# Fitting a Minibinder to an Aconitase Subunit

A site that mixes exposed hydrocarbon with charged side chains and polar loops poses a chemical problem: a binder must cover the nonpolar surface without stranding polar groups away from water. Here such a site lay on a bacterial protein, predicted aconitase subunit 2, and the binder was a helical protein of 71 residues.

Target sequence: MVELTCTYVIAPREPMRVELLFSHDPISFFGGVNAADGRVLDYRHGNYQHSMTDKAFAFPFGKGSSGAGLVLMEMERLKTAPAAIINIRTDPVILTGPLISKHFHDQLLPVINLSPEDYAGLEGKKVVELFPTGNTLRAFNQV

Starting binder: SERREDYQLVFAILFAPFGITLDQMESDKEVARQGLTLYLDRVKREGTEEQLRANAGSIRTAIEAFEEVFG

All structures and outcomes came from computational prediction, and real binding may differ. Each mutant was made from the working design, the best so far, and compared with it. Substitutions always refer to the binder.

## 1. R3S

R3, in the binder's first helix, rested against target H103. With serine in its place, the predicted grip on the target was far looser.

S3 still touched H103, and binder V10 gained target I100, but binder E2 lost its salt bridge to target K102. These changes did not clearly explain so large a penalty. Arginine was retained.

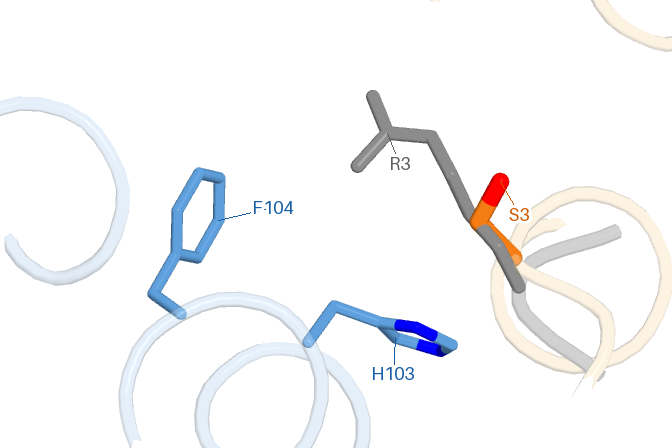
R3S beside target H103 and F104, with the old side chain in gray, the new one in orange and target residues in blue. Here and below, any dashes link polar atoms that lie close in one sampled model; only those that persist from model to model count as bonds in the text.

## 2. S58P

S58, in helix 4, lay against target L70 and E74. The proline mutant was predicted to perform like the working design.

P58 met the same two residues, and binder I13 gained target T96. Proline often disrupts helices, but this position apparently tolerated its ring. The substitution was not adopted.

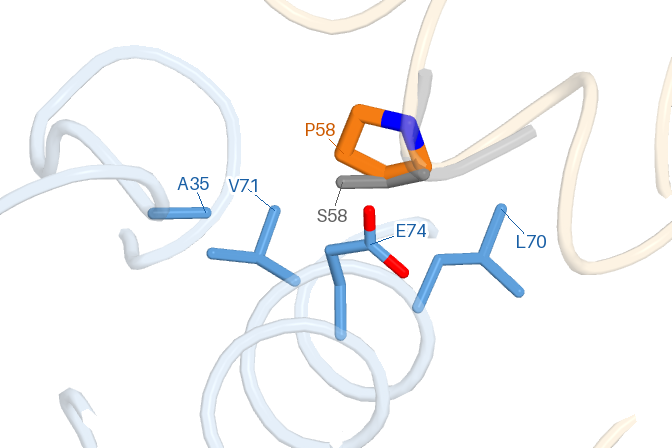
S58P with target A35, L70, V71 and E74.

## 3. Y39T

Y39, in helix 3, hydrogen-bonded to the backbone of target S66 and leaned on S66 and L70. Replacing it with threonine brought a decrease in computed binding.

T39 made no lasting contact, and gains elsewhere, including a hydrogen bond from binder T61 to target R77, did not compensate. Threonine also has a hydroxyl, but probably lacked the reach to use it. Tyrosine stayed.

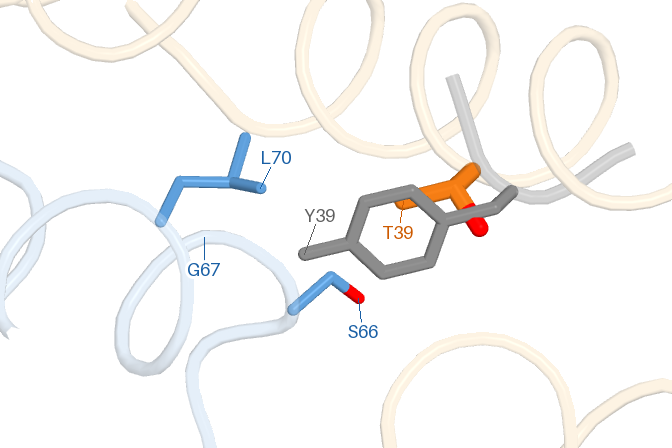
Y39T near target S66, G67 and L70.

## 4. E46Y

Binder E46 hydrogen-bonded to both the backbone and the side chain of target S66. The tyrosine mutant's modelled grip was much looser.

Y46 found no steady partner, and binder R42 and V43 also lost S66. A carboxylate can accept several hydrogen bonds in a small space, an arrangement that a bulky phenol probably could not reproduce. The mutant was discarded.

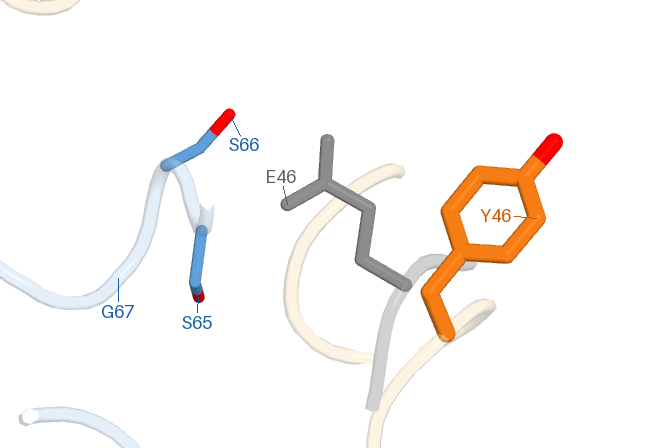
E46Y beside target S65, S66 and G67.

## 5. E2D

Binder E2 touched target K102 and H103, forming a salt bridge with the lysine. Shortened to aspartate, it gave about the same predicted performance.

D2 only grazed H103, while binder S1 gained a hydrogen bond to K102. Either that bond compensated or the salt bridge had contributed little. The working design kept glutamate.

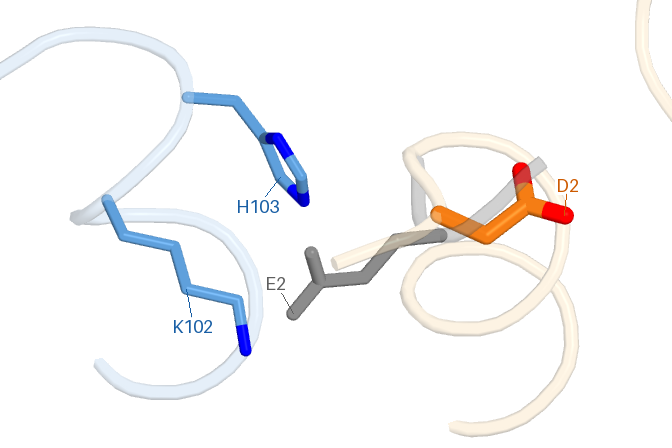
E2D with target K102 and H103.

## 6. V43L

V43, in helix 3, sat against the target loop residues F30 and S66. With leucine there, predicted binding decreased.

L43 kept S66 but lost F30, although binder I13 gained target T96 and binder A62 gained target L70. Both side chains are hydrophobic, so the difference was probably one of shape, with compact valine fitting better between the loops. Valine remained.

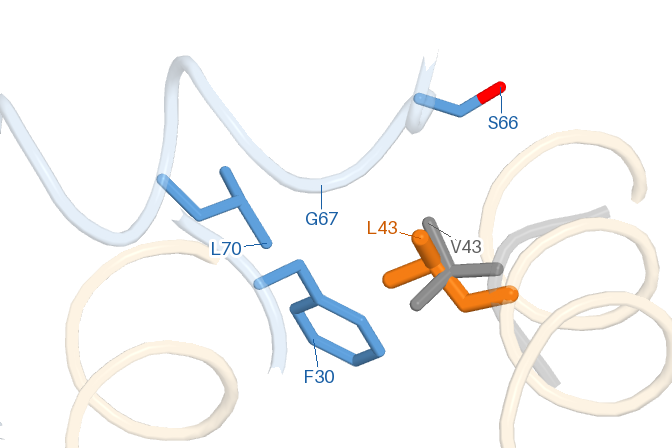
V43L among target F30, S66, G67 and L70.

## 7. T61H

T61, in helix 4, hydrogen-bonded to target E74. The histidine mutant's grip was predicted to be tighter.

H61 hydrogen-bonded to target E74 and R77 and packed against both, while binder V43 gained target L70. The gain plausibly came from engaging more of the target helix, where threonine had offered only a polar link. T61H entered the working design.

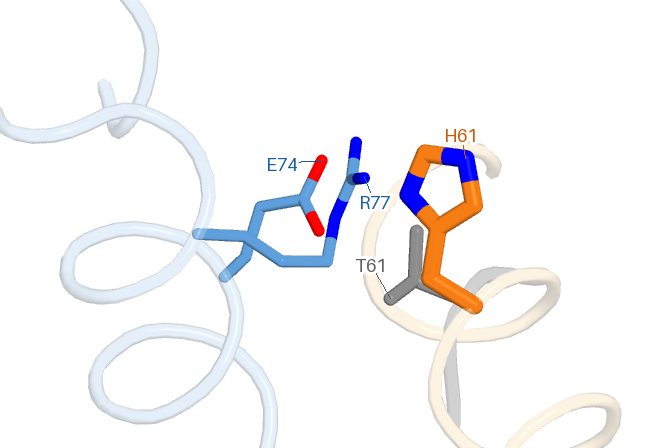
T61H beside target E74 and R77.

## 8. E46Y with H61 present

Binder E46, still hydrogen-bonded to target S66, was again changed to tyrosine. In the prediction, the mutant underperformed the new working design.

Y46 again had no stable contact. Binder V43 lost target S66, binder L52 lost target F30, and binder H61 gained target M73 but gave up its hydrogen bond to R77. A penalty in both backgrounds suggested that the glutamate's bonds mattered, and E46 was kept.

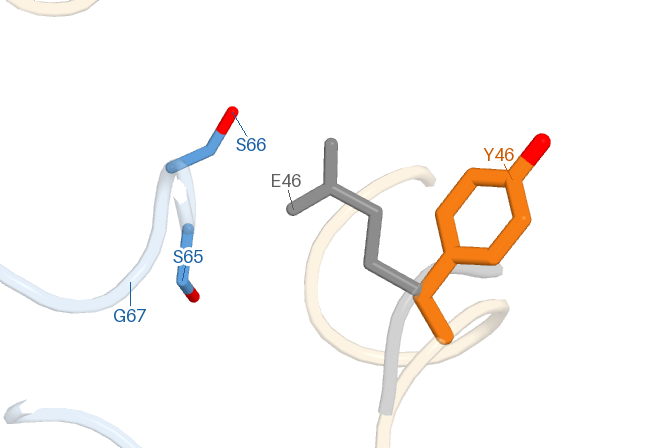
E46Y with target S65, S66 and G67.

## 9. R42K

R42, in helix 3, lay against target S66. Exchanging it for lysine left computed binding essentially unchanged.

K42 hydrogen-bonded to S66, and binder V43 picked up target G67. Either long, positively charged side chain seemed acceptable beside this loop. The substitution was not carried forward.

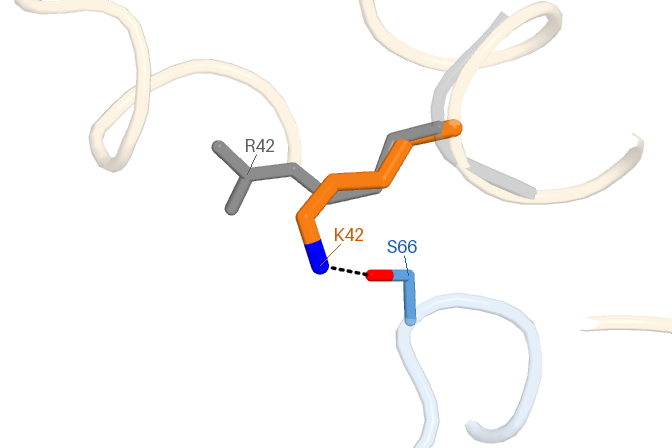
R42K next to target S66.

## 10. E2S, R3Q, D6W and A62Y

Binder E2 and D6 formed salt bridges with target K102 and, like R3, touched target H103, to which D6 also hydrogen-bonded. Binder A62 just brushed target L70. With all four replaced, the expected grip was far looser.

S2 and Q3 had no steady contacts. W6 lay against target M73, I100 and F104, while Y62 met L70, M73 and E74 and hydrogen-bonded to the E74 backbone. Binder Y7 lost target I100, and binder V10 lost target T96 and L99. Helix 1 appeared to have shifted, so the new aromatic contacts came at the expense of existing ones. No single substitution could be blamed, and none was kept.

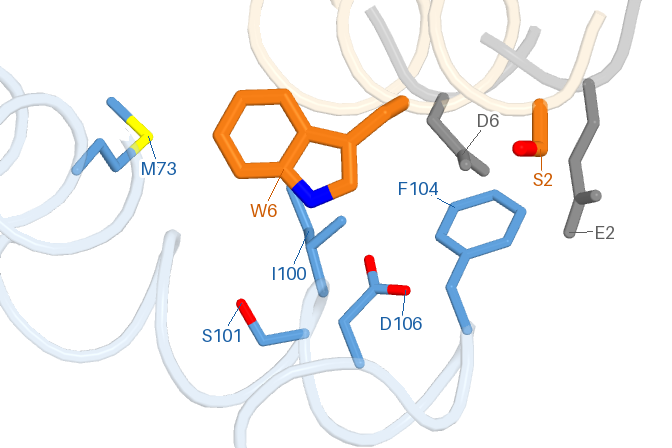
D6W and E2S, with the old binder laid onto the new pose, near target M73, I100, S101, F104 and D106.

## 11. L52I

L52, in helix 4, rested on target F30. The isoleucine mutant matched the working design in predicted performance.

I52 scarcely reached F30, while binder V43 gained target G67. Close packing from position 52 was apparently dispensable, perhaps because other binder residues also covered the ring. Leucine stayed.

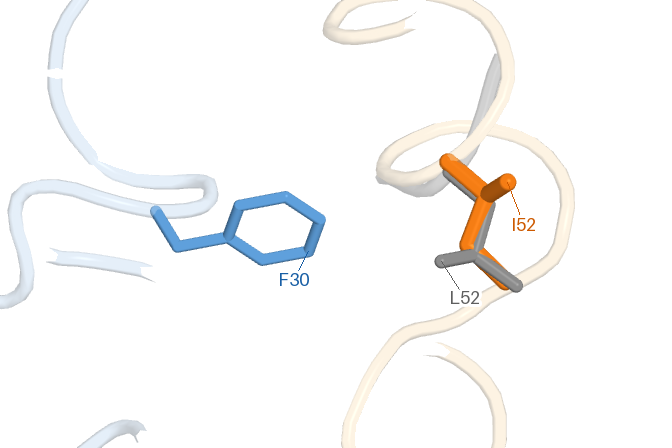
L52I beside target F30.

## 12. Y7F

Y7, in helix 1, now contacted target M73 and I100. Removing its hydroxyl to give phenylalanine increased predicted binding.

F7 nestled against target I100, H103 and F104. Binder R3 gained a hydrogen bond to the H103 backbone, and binder D6 and V10 reached target L99 and I100, respectively, though some contacts elsewhere lapsed. A hydroxyl is costly to bury without a partner, so its removal probably let the helix settle against this largely nonpolar patch. Y7F was carried forward.

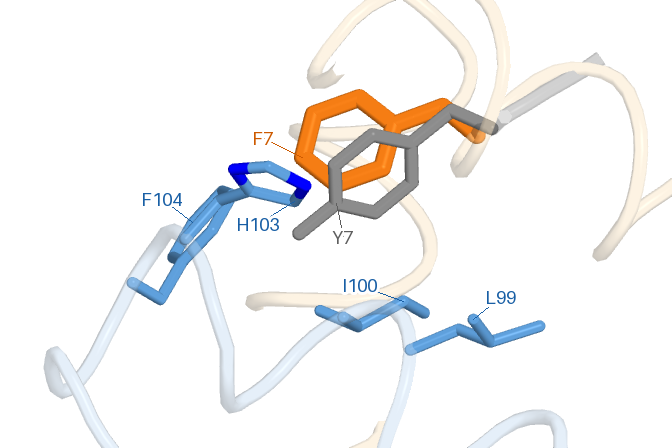
Y7F, with the old binder laid onto the new pose, among target L99, I100, H103 and F104.

## 13. N55I, G57N, S58P and H61V

All four positions lay in helix 4. In the current pose, N55 touched target V71, G57 skimmed target E74 and R77, and H61 leaned on target R77 and F104. S58 met target L70, M73 and E74, with hydrogen bonds to L70 and E74. The combined mutant's modelled grip was tighter.

I55 spanned target F30, L70 and V71, and N57 rested on target R77. P58 kept the serine's packing partners without its hydrogen bonds, and V61 met target M73 and F104. Better hydrophobic matching was a likely reason, and histidine may have been expendable because its earlier hydrogen bonds had already gone. Credit belonged to the group, since only S58P had been tried alone, with no clear effect in an earlier background. All four joined the working design.

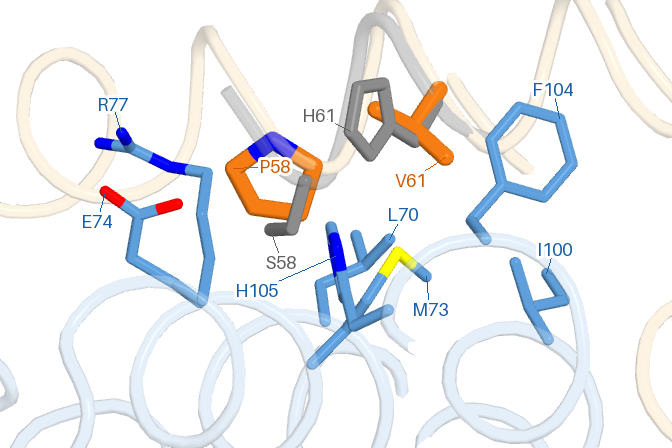
S58P and H61V with target residues including L70, M73, E74, R77 and F104.

## 14. A65Y

A65, in helix 4, now sat against target I100 and F104. The tyrosine mutant was predicted to fall far short of the working design.

Y65 touched the same pair, but binder V61 and E64 lost target F104, and binder D6 lost target L99. The large ring probably wedged apart surfaces that a methyl group had allowed to meet. Alanine was retained.

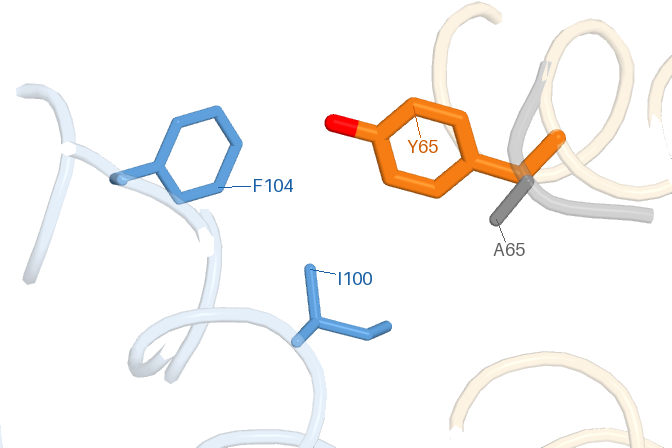
A65Y beside target I100 and F104.

## 15. F7W

Binder F7 contacted target I100, H103 and F104. Enlarging it to tryptophan decreased computed binding.

W7 kept only I100. Despite some new contacts elsewhere, binder V43 lost target L70 and binder E64 lost target F104. The indole was probably too bulky to sit as the phenyl ring had, and the mutant was set aside.

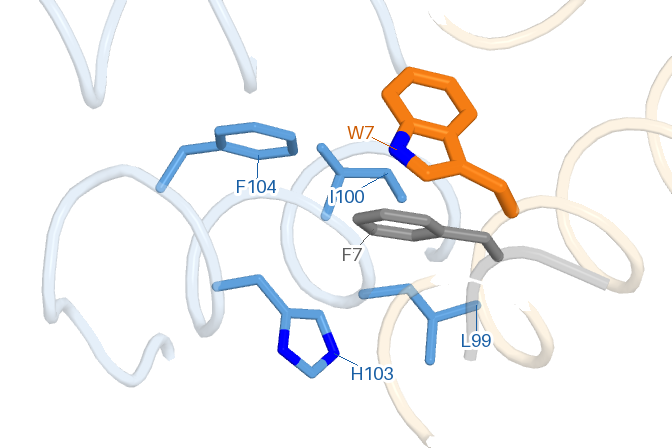
F7W among target L99, I100, H103 and F104.

## 16. F7L

Binder F7, with the same target partners, was next changed to leucine. The predicted grip was neither appreciably tighter nor looser.

L7 held target I100 and F104 but not H103. The position thus seemed to need a nonpolar side chain of moderate size, whether aromatic or not. Phenylalanine remained.

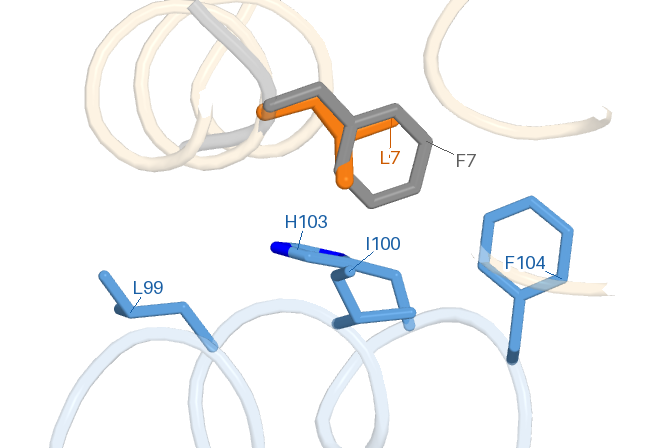
F7L with target L99, I100, H103 and F104.

## What the predictions favored

The best design was mutant 13, which differed from the start by Y7F, N55I, G57N, S58P and T61V, the last by way of histidine. It was predicted to bind far better than the starting binder, and its interface was modelled with confidence.

Final binder: SERREDFQLVFAILFAPFGITLDQMESDKEVARQGLTLYLDRVKREGTEEQLRAIANPIRVAIEAFEEVFG

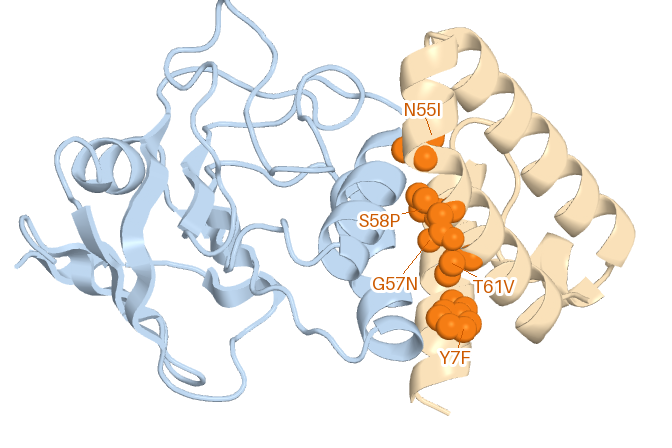
The final complex, with the target in pale blue, the binder in pale orange and side chains that differ from the start as orange spheres.

The predictions favored a closely fitted hydrophobic face. In helix 1, this meant phenylalanine or leucine at position 7 against target I100 and F104, with binder V10 alongside. In helix 4, I55, P58 and V61, introduced together with N57, covered target F30, L70, V71, M73 and F104, while position 65 did better as a small alanine.

Around the target's S66 loop, they favored a long hydrogen-bonding tyrosine at binder position 39, compact valine at 43 and a carboxylate at 46. Near target K102 and H103, arginine was preferred at binder position 3, and binder D6 supplied polar contacts, though it was never changed alone. Binder positions 2, 42 and 52 tolerated conservative substitutions. The changes to avoid were shortening R3 or Y39, enlarging V43, placing tyrosine at 46 or 65, and putting a hydroxyl or an indole at position 7.